Scientist: The target is uroporphyrin-III C-methyltransferase from Alphaproteobacteria, or possibly one domain of it. The binder is an antibody Fv, numbered sequentially along each chain.

Target: MHSPISIGRVYEPSSPDDGLRVLVDRLWPRGLSKNEAAVDLWPKDITPSSELRKLYHSGSMSWDDFYKAYQRELNAADDALQAFEQTVSGRCLRLLTAAKNLERNHAVVLREVLLRRARG

Starting binder: VH: QVQLVQSGAEVKKPGSSVKVSCKASGGTFNIYGISWVRQAPGQGLEWMGGIIPSEGTTNYAQKFQGRVTITADESTSTAYMELSSLRSEDTAVYYCARRIYFVFVKEDRHVSLPIIWGQGTTVTVSS VL: QSALTQPASVSASPGQSITISCTGTSSDVGRYNFVSWYQQHPGKAPKLLIFDVIFRRSGVSHRFSGSKSGNTASLTISGLQAEDEADYYCASGVNSNKQVFGTGTKVTVL

Backbone model:
């Protein structure tokens, strides 16, 4: 059974198996046109805040603290998450990010929040 | 949960300006778009404009272009709407609202939906 | 930019169903499925009921439903109740930061 939500780098080529390609970065990836990125949906309201992103990238915040803070932002954005969930309902998703570390990034946090909300 | 609290009612003379504030609490303000909508007595809702604070992007309804200025201060989680050269027909309740901002990239379609509304600010313009 | 056209008023008895139309153009209602519906009771701020034509906001009664055909979106209220007496507005996005509201419909419960 395929996972309904996968994570990948936006710079990697698309695949027919990706489903809906969702950019989850606050900023558009440098050096990619719309056609090259093949992004379907860019739900800016559920990406990490500019403040939180800057704190984590500056090294001022641990991964664990970032994880908790971004979860907190998402919990406060229930209406935006509901709108996103309805928009993508019934589709496999591939969450796309420019982040190089695919084990520790905001897409991992968002995936876990979406999966938790789907089980409840 | 986000709440929007607006500044109090104002009585203004024609030709003057009004600045209404809209403070967000109970959540993260700086990633949300803010819209301003007014409603004259006995009339419908009328979109005035909006701002995306983190991007500094503003857009105004043509009717209000040149008279309305929308700004935001992320440090205080507050948005502002200033309407200048007031006329009696500007008498209305002014609402701020938080909106969703999604982009359907291939269609170049930007979705903006007011979902959480402030309590409204009554502005009365009379001589 | 013209307001979307709604009937000025609709009335029905408790338990009946009503439908409110919202007519735009091929560049707003007819272009994409980004129509929303708001309920407003006297003296209160508007409340979002339906977004993206058919999706109910969390906590909104299943008696409210939406649909669209061509340039016209519709809100249906089934099993009409006294508390449904309010003004109803549709809205459609035009682009990233622009929006247009409908003219509004007063619903009266007889």
């Amino acid at each position: 059974m395929h996972s309904p939500i996968s994570i990948g780098r936006v710079y990697e080529p698309s695949s027919p198996d990706d489903g809906l390609r969702v950019l989850v970065d606050r900023l558009w990836p440098r050096g990619l046109s719309k056609n090259e990125a093949a992004v379907d949906l860019w739900p800016k309201d559920i990406t990490p805040s500019s403040e939180l992103r800057k704190l984590y990238h500056s090294g001022s915040m641990s991964w664990d603290d970032f994880y908790k803070a971004y979860q907190r932002e998402l919990n406060a954005a229930d209406d935006a998450l509901q709108a996103f969930e309805q928009t993508v309902s019934g589709r496999c998703l591939r969450l796309l990010t420019a982040a190089k570390n695919l084990e520790r990034n905001h897409a991992v946090v968002l995936r876990e929040v979406l999966l938790r909300r789907a089980r409840g | 949960q986000v709440q929007l609290v607006q500044s109090g009612a104002e009585v203004k003379k024609p030709g003057s300006s009004v600045k209404v504030s809209c403070k967000a609490s109970g959540g993260t303000f700086n990633i949300y778009g803010i819209s301003w909508v007014r409603q004259a007595p006995g009339q419908g809702l009328e979109w005035m404009g909006g701002i995306i604070p983190s991007e500094g992007t503003t857009n105004y309804a043509q009717k209000f272009q040149g008279r309305v200025t929308i700004t935001a201060d992320e440090s205080t989680s507050t948005a502002y709407m200033e309407l200048s050269s007031l006329r009696s027909e500007d008498t209305a309740v002014y609402y701020c609202a938080r909106r969703i901002y999604f982009v359907f990239v291939k269609e170049d379609r930007h979705v903006s939906l007011p979902i959480i509304w402030g309590q409204g600010t009554t502005v009365t313009v009379s001589s | 930019q013209s307001a979307l056209t709604q009937p000025a008023s609709v009335s029905a008895s408790p338990g009946q169903s009503i439908t409110i139309s919202c007519t735009g153009t091929s560049s707003d209602v007819g272009r994409y499925n980004f129509v929303s519906w708001y309920q407003q009771h006297p003296g209160k701020a508007p409340k979002l009921l339906i977004f993206d034509v058919i999706f109910r906001r969390s906590g909104v009664s299943h008696r409210f439903s939406g649909s669209k055909s061509g340039n016209t979106a519709s809100l249906t209220i089934s099993g009409l109740q006294a508390e449904d007496e309010a003004d109803y507005y549709c809205a459609s996005g035009v682009n990233s930061n622009k929006q247009v509201f409908g003219t509004g419909t007063k619903v009266t419960v007889l």

Where is the site?

Colleague: It spans loops around target R26 and A38 to T47, nearby K34, and a helical face from D79 to T87. Heavy-chain CDR-H3 pairs its backbone with target D40, W42 and K44, while the light chain meets the helix. All structures and outcomes here are computed, with no experiment behind them.

Scientist: Call the best design so far the parent. I need a binder at least as good. Does heavy-chain I31→K/K106→R with light-chain D52→A clear that bar?

Colleague: Yes, it is predicted to surpass it, and becomes the parent. Heavy-chain I31 only grazes target R26, whereas K31 hydrogen-bonds to R26 through its backbone, bonds to the backbones of target D45 and T47, and forms a salt bridge with E73. Heavy-chain R106 keeps the bridge to target D40, and light-chain A52 makes no lasting contact. Heavy-chain Y101 loses its backbone pairing with target K44. The lysine may contribute, but this round doesn't isolate it.

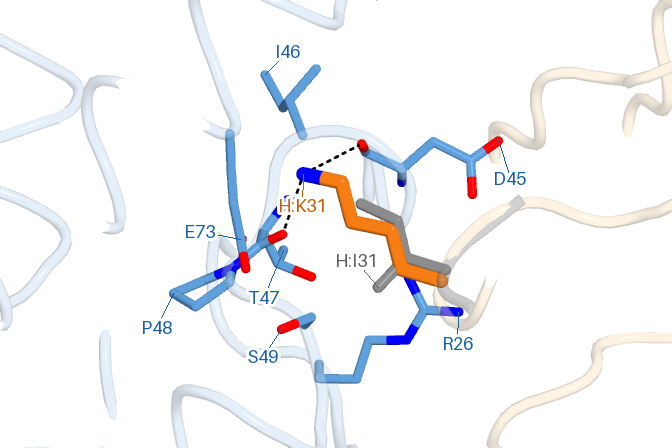
Heavy-chain I31→K near target R26, D45, T47 and E73, with the old side chain gray, the new one orange and target residues blue. In every panel, a dashed line is a polar contact in that particular model; only those that persist from model to model count as bonds in the text.

Scientist: Does heavy-chain R99→L/I100→Y/R106→T reduce affinity?

Colleague: Yes, predicted affinity drops sharply. The variant has no reliable placement, so its contacts are unknown. In the parent, heavy-chain I100 rests on target A80 and heavy-chain R106 pairs with target D40. Tyrosine may crowd the helix, and threonine cannot supply the charge.

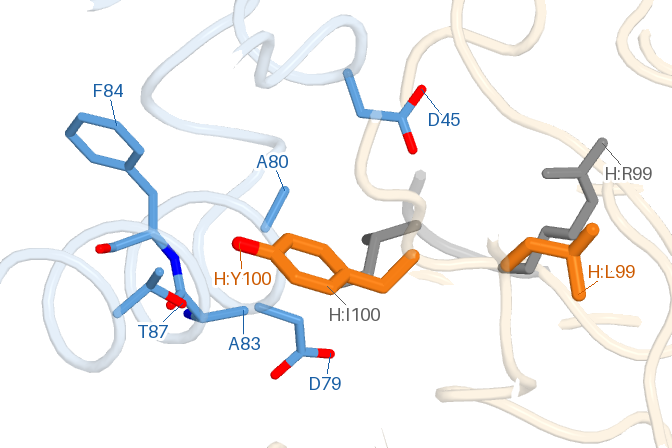
Heavy-chain R99→L/I100→Y laid onto the parent's pose, near target D45, D79, A80 and A83.

Scientist: Should heavy-chain T28→R/N30→H/R106→M be considered a downgrade?

Colleague: Yes, a large predicted downgrade, with no trustworthy binding arrangement. The parent's heavy-chain T28 and N30 only brush the area around target S49. Methionine cannot keep the salt bridge to target D40, a plausible cost, though the bulkier CDR-H1 residues could also interfere.

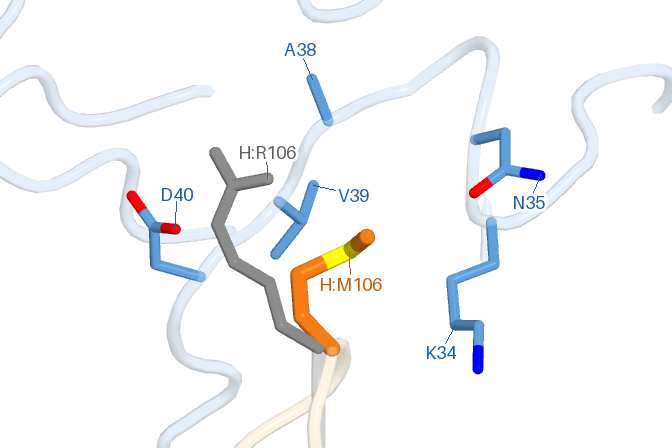
Heavy-chain R106→M beside target K34, A38 and D40.

Scientist: Is binding enhanced by heavy-chain Y32→R/Y101→N/D108→Y?

Colleague: No, predicted binding is greatly diminished, and the variant's position is uncertain. In the parent, heavy-chain Y32 lies against target D45, heavy-chain Y101 against target K44, and heavy-chain D108 hardly reaches target K34. Removing both rings may strip support from the target loop.

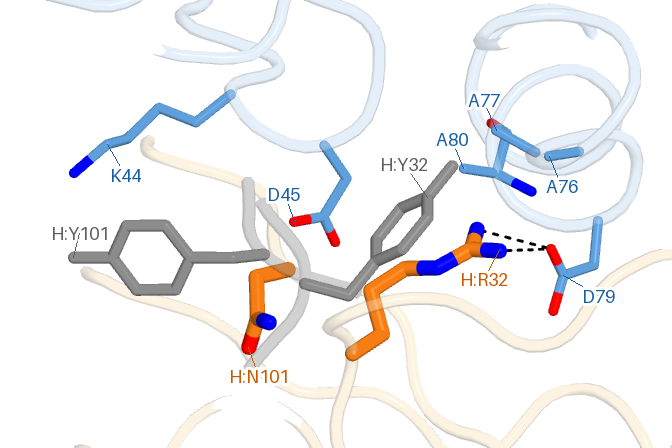
Heavy-chain Y32→R/Y101→N near target K44, D45 and D79.

Scientist: Does heavy-chain Y101→N alone improve binding, or is it a liability?

Colleague: It's a predicted liability. The residue's backbone still bonds to target D45, but its packing against target K44 disappears. A new contact between heavy-chain I100 and target D79 doesn't compensate. Asparagine is probably too small to cover the lysine's long side chain.

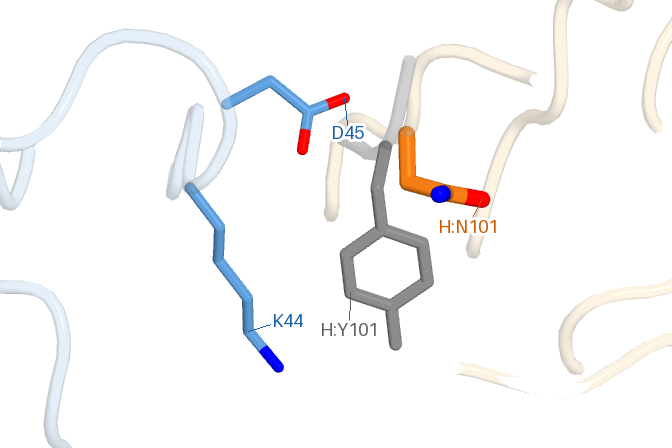
Heavy-chain Y101→N beside target K44 and D45.

Scientist: Is heavy-chain T28→S/N30→L/E55→R at least as good as the parent?

Colleague: No, it is predicted to fall far short, and no dependable complex emerges. The parent's heavy-chain E55 forms a salt bridge with target K44, so arginine could turn attraction into repulsion. The other edits alter marginal contacts, but their share is unknown.

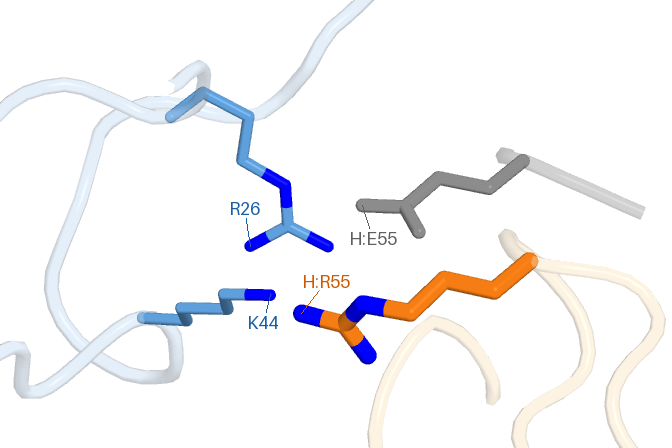
Heavy-chain E55→R near target R26 and K44.

Scientist: Does heavy-chain T28→L/E55→Y with light-chain F51→Y reduce affinity?

Colleague: Yes, computed affinity decreases steeply, leaving the docking unresolved. Tyrosine removes the negative charge facing target K44. The light-chain edit also adds a hydroxyl to a ring lying against target A83 and Q86. Either could matter.

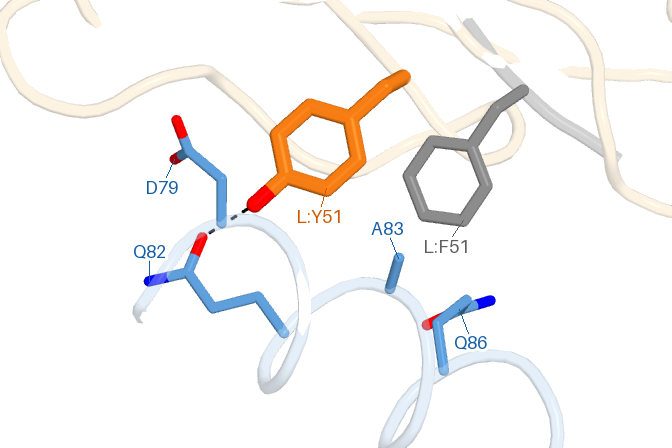
Light-chain F51→Y near target Q82, A83 and Q86.

Scientist: Would heavy-chain Y101→F/D108→S count as a downgrade?

Colleague: Yes, a downgrade in the prediction. Phenylalanine retains the packing on target K44 and the backbone bond to D45, while serine, like aspartate, only skims target K34. The contacts don't explain this loss.

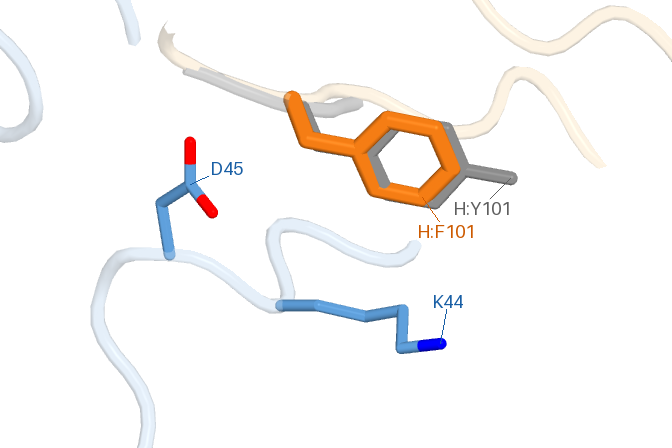
Heavy-chain Y101→F beside target K44 and D45.

Scientist: Is binding enhanced by heavy-chain K31→Y/V105→T with light-chain F51→V?

Colleague: No, predicted binding is essentially unaltered, so the parent stays. Tyrosine gives up the lysine's whole polar network. Threonine, shaped like valine, still fits against target W28, K34 and V39 and keeps the backbone pairing with D40. Light-chain V51 largely leaves the helix, while light-chain N33 and A52 gain contact with target Q86, and light-chain A52 with target A83. Those gains may offset the losses.

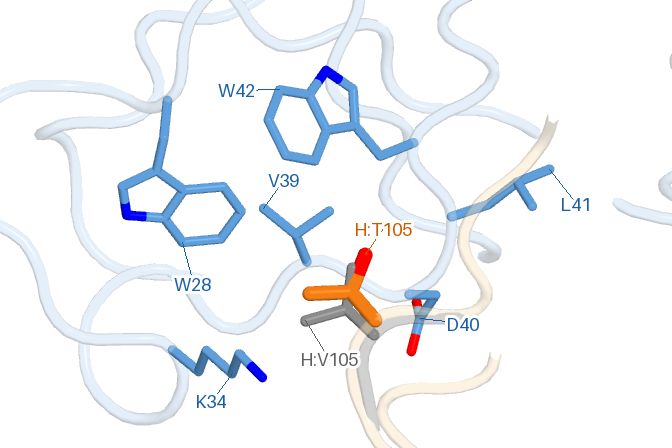
Heavy-chain V105→T among target W28, K34, V39 and D40.

Scientist: Does heavy-chain K31→R/Y101→G with light-chain F51→P help, or is it a liability?

Colleague: It's a liability, as modelled. Arginine keeps the bonds to the backbones of target D45 and T47, but loses the bridge to E73 and puts positive charge near R26. Glycine gives up the packing on target K44, and proline scarcely reaches target Q86. Any of these could contribute.

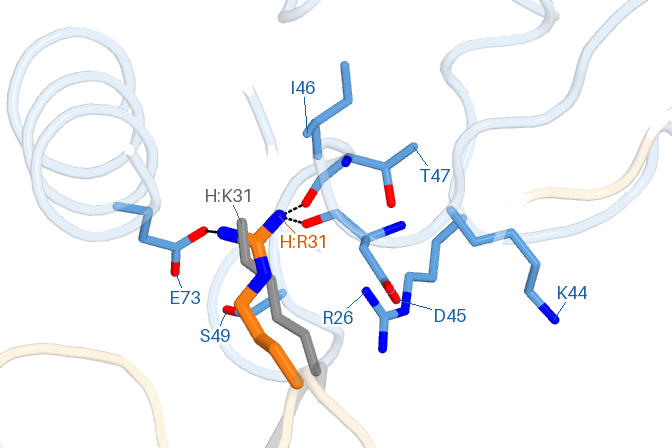
Heavy-chain K31→R near target R26, D45, T47 and E73.

Scientist: Does heavy-chain S54→E clear the bar set by the parent?

Colleague: Yes, it is predicted to surpass it, and the edit carries forward. Serine makes only glancing contact with target R26 and S50. Glutamate lies along R26, forms a salt bridge with it and hydrogen-bonds to S50, so its reach and charge probably explain the gain. Heavy-chain I100 also picks up target D79.

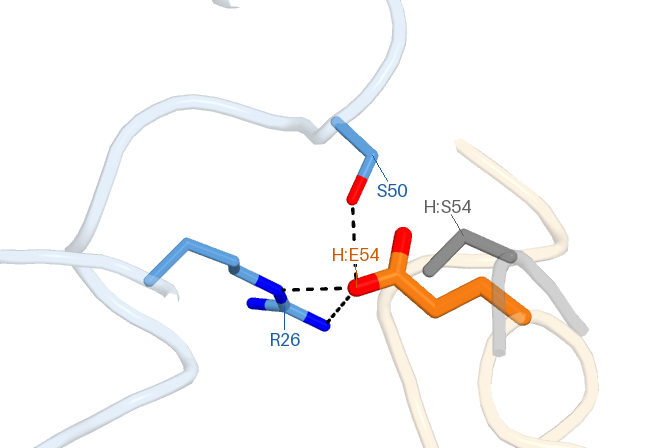
Heavy-chain S54→E beside target R26 and S50.

Scientist: Does heavy-chain R106→G with light-chain F51→Y reduce affinity?

Colleague: Yes, expected affinity falls a long way. In this parent, heavy-chain R106 bridges to target D40 and hydrogen-bonds with target K34 and A38. Glycine keeps none of that. Light-chain Y51 holds its packing, adds target Q86 and hydrogen-bonds to Q82, so the missing arginine seems the likelier cause, though it isn't isolated.

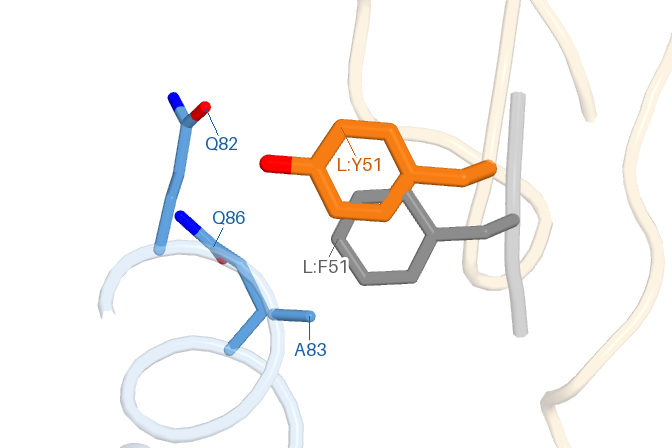
Light-chain F51→Y beside target Q82, A83 and Q86.

Scientist: Should we consider heavy-chain I116→H a downgrade?

Colleague: No, it is predicted to be a lateral move, and isn't kept. Isoleucine has no stable contact, whereas histidine hydrogen-bonds to target D79. Meanwhile heavy-chain K31 loses packing against target R26. An extra hydrogen bond need not bring a net gain.

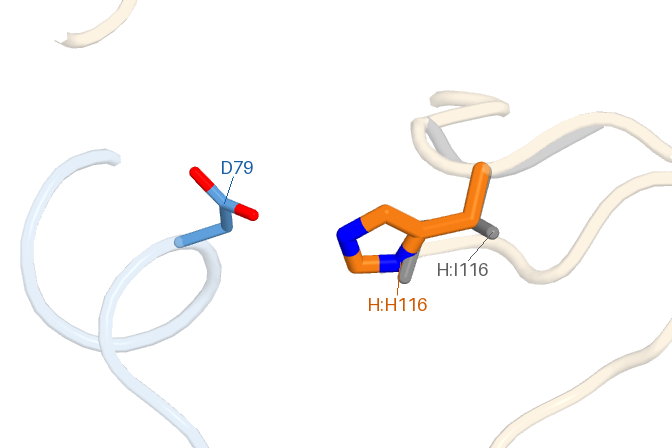
Heavy-chain I116→H beside target D79.

Scientist: Is binding enhanced by heavy-chain R99→V/F104→Y?

Colleague: Yes, predicted binding is enhanced, making this the parent. Valine, like arginine, only grazes target D45, and tyrosine sits on target L41 and T87 as phenylalanine does. Their neighbours change: heavy-chain F102 trades target A83 for L41 and T87, and heavy-chain V105 gains target L41. CDR-H3 may be seated more snugly, but neither edit can take sole credit.

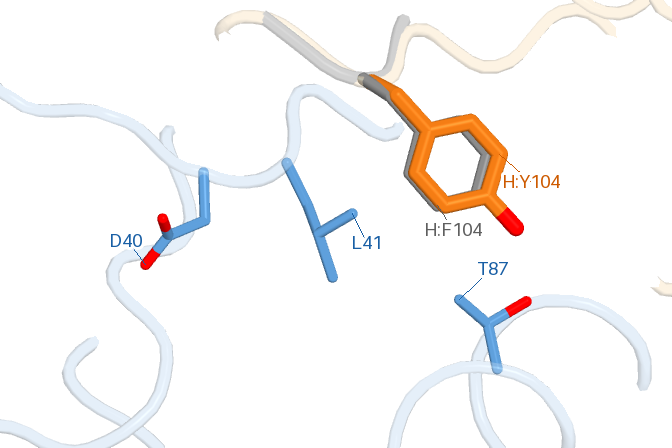
Heavy-chain F104→Y near target D40, L41 and T87.

Scientist: Does heavy-chain V103→E with light-chain Q99→H improve binding, or is it a liability?

Colleague: It's a predicted liability. Glutamate keeps valine's packing and backbone pairing with target W42 and adds a salt bridge to K34, but heavy-chain D108 loses its own bridge to that lysine. Light-chain position 99 has no persistent contact either way. On the helix, light-chain F51 gains target Q86, while light-chain A52 and F55 lose target Q86 and Q82 respectively. That rearrangement might be the cost.

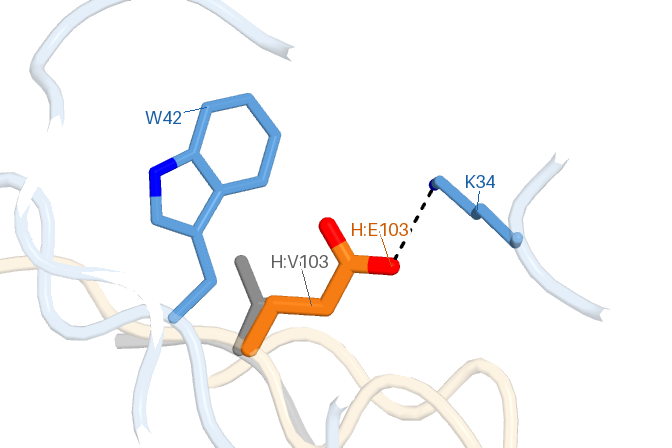
Heavy-chain V103→E beside target K34 and W42.

Scientist: Does heavy-chain V103→E with light-chain F55→K/K98→Q at least match the parent?

Colleague: Yes, it is predicted to surpass it, and these edits are kept. Glutamate again takes over target K34 from heavy-chain D108. Light-chain K55 rests on target Q86, where phenylalanine meets Q82, and light-chain position 98 stays without lasting contact. Light-chain F34 and R57 gain packing on target T87 and D79 respectively, while heavy-chain I115 leaves D79. Since the glutamate appears in both a loss and a gain, the light-chain edits probably make the difference.

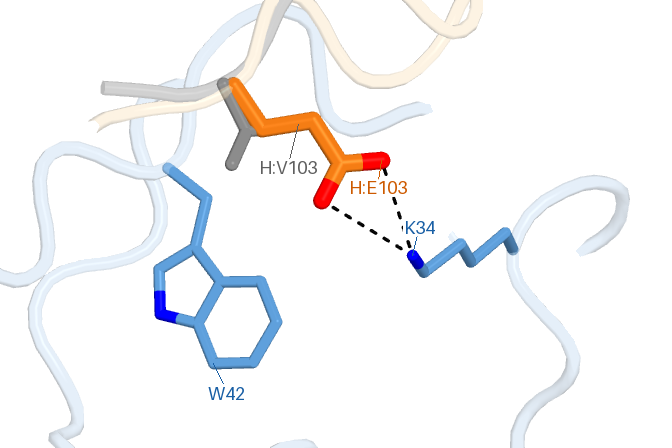
Heavy-chain V103→E with target K34 and W42.

Scientist: Which design is best overall?

Colleague: That one, with a confident modelled interface and far better predicted binding than the start. It carries heavy-chain I31→K/S54→E/R99→V/V103→E/F104→Y/K106→R and light-chain D52→A/F55→K/K98→Q.

Final binder: VH: QVQLVQSGAEVKKPGSSVKVSCKASGGTFNKYGISWVRQAPGQGLEWMGGIIPEEGTTNYAQKFQGRVTITADESTSTAYMELSSLRSEDTAVYYCARVIYFEYVREDRHVSLPIIWGQGTTVTVSS VL: QSALTQPASVSASPGQSITISCTGTSSDVGRYNFVSWYQQHPGKAPKLLIFAVIKRRSGVSHRFSGSKSGNTASLTISGLQAEDEADYYCASGVNSNQQVFGTGTKVTVL

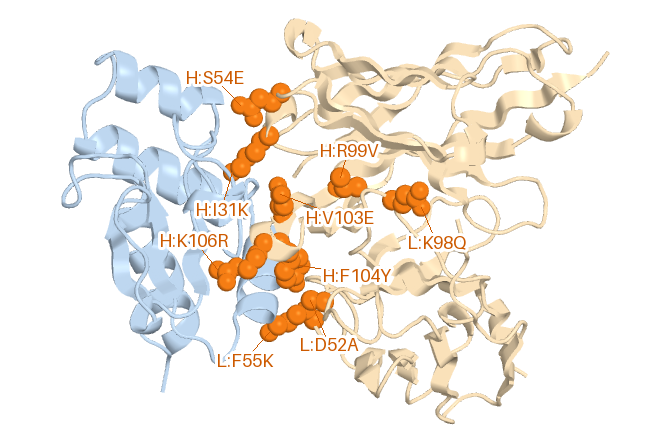
The whole final complex, with the target pale blue, the binder pale orange and side chains that differ from the start as orange spheres.

Scientist: So what does this target want from a binder?

Colleague: The predictions favor a CDR-H3 whose backbone pairs with target W42 and D40 through heavy-chain positions 103 and 105. Aromatic rings at heavy-chain 102 and 104 cover target P43, L41 and T87, and a compact branched residue at heavy-chain 105 fits beside target W28 and V39. Tyrosine is preferred at heavy-chain 101, since every variant replacing it fares worse.

Around that core, they favor complementary charges: heavy-chain E54 for target R26, heavy-chain E55 for target K44, heavy-chain R106 for target D40, and light-chain R57 for target D79. Only the first is isolated by a single edit. Heavy-chain K31 suits target E73, although one variant holds level without it. The light chain covers the target helix from D79 to T87 and appears to have several ways of doing so.

The predictions argue against removing the charges at heavy-chain 55 and 106, as every such combination fares far worse. They also caution against judging an edit by its new bond alone, because that bond may simply displace another contact.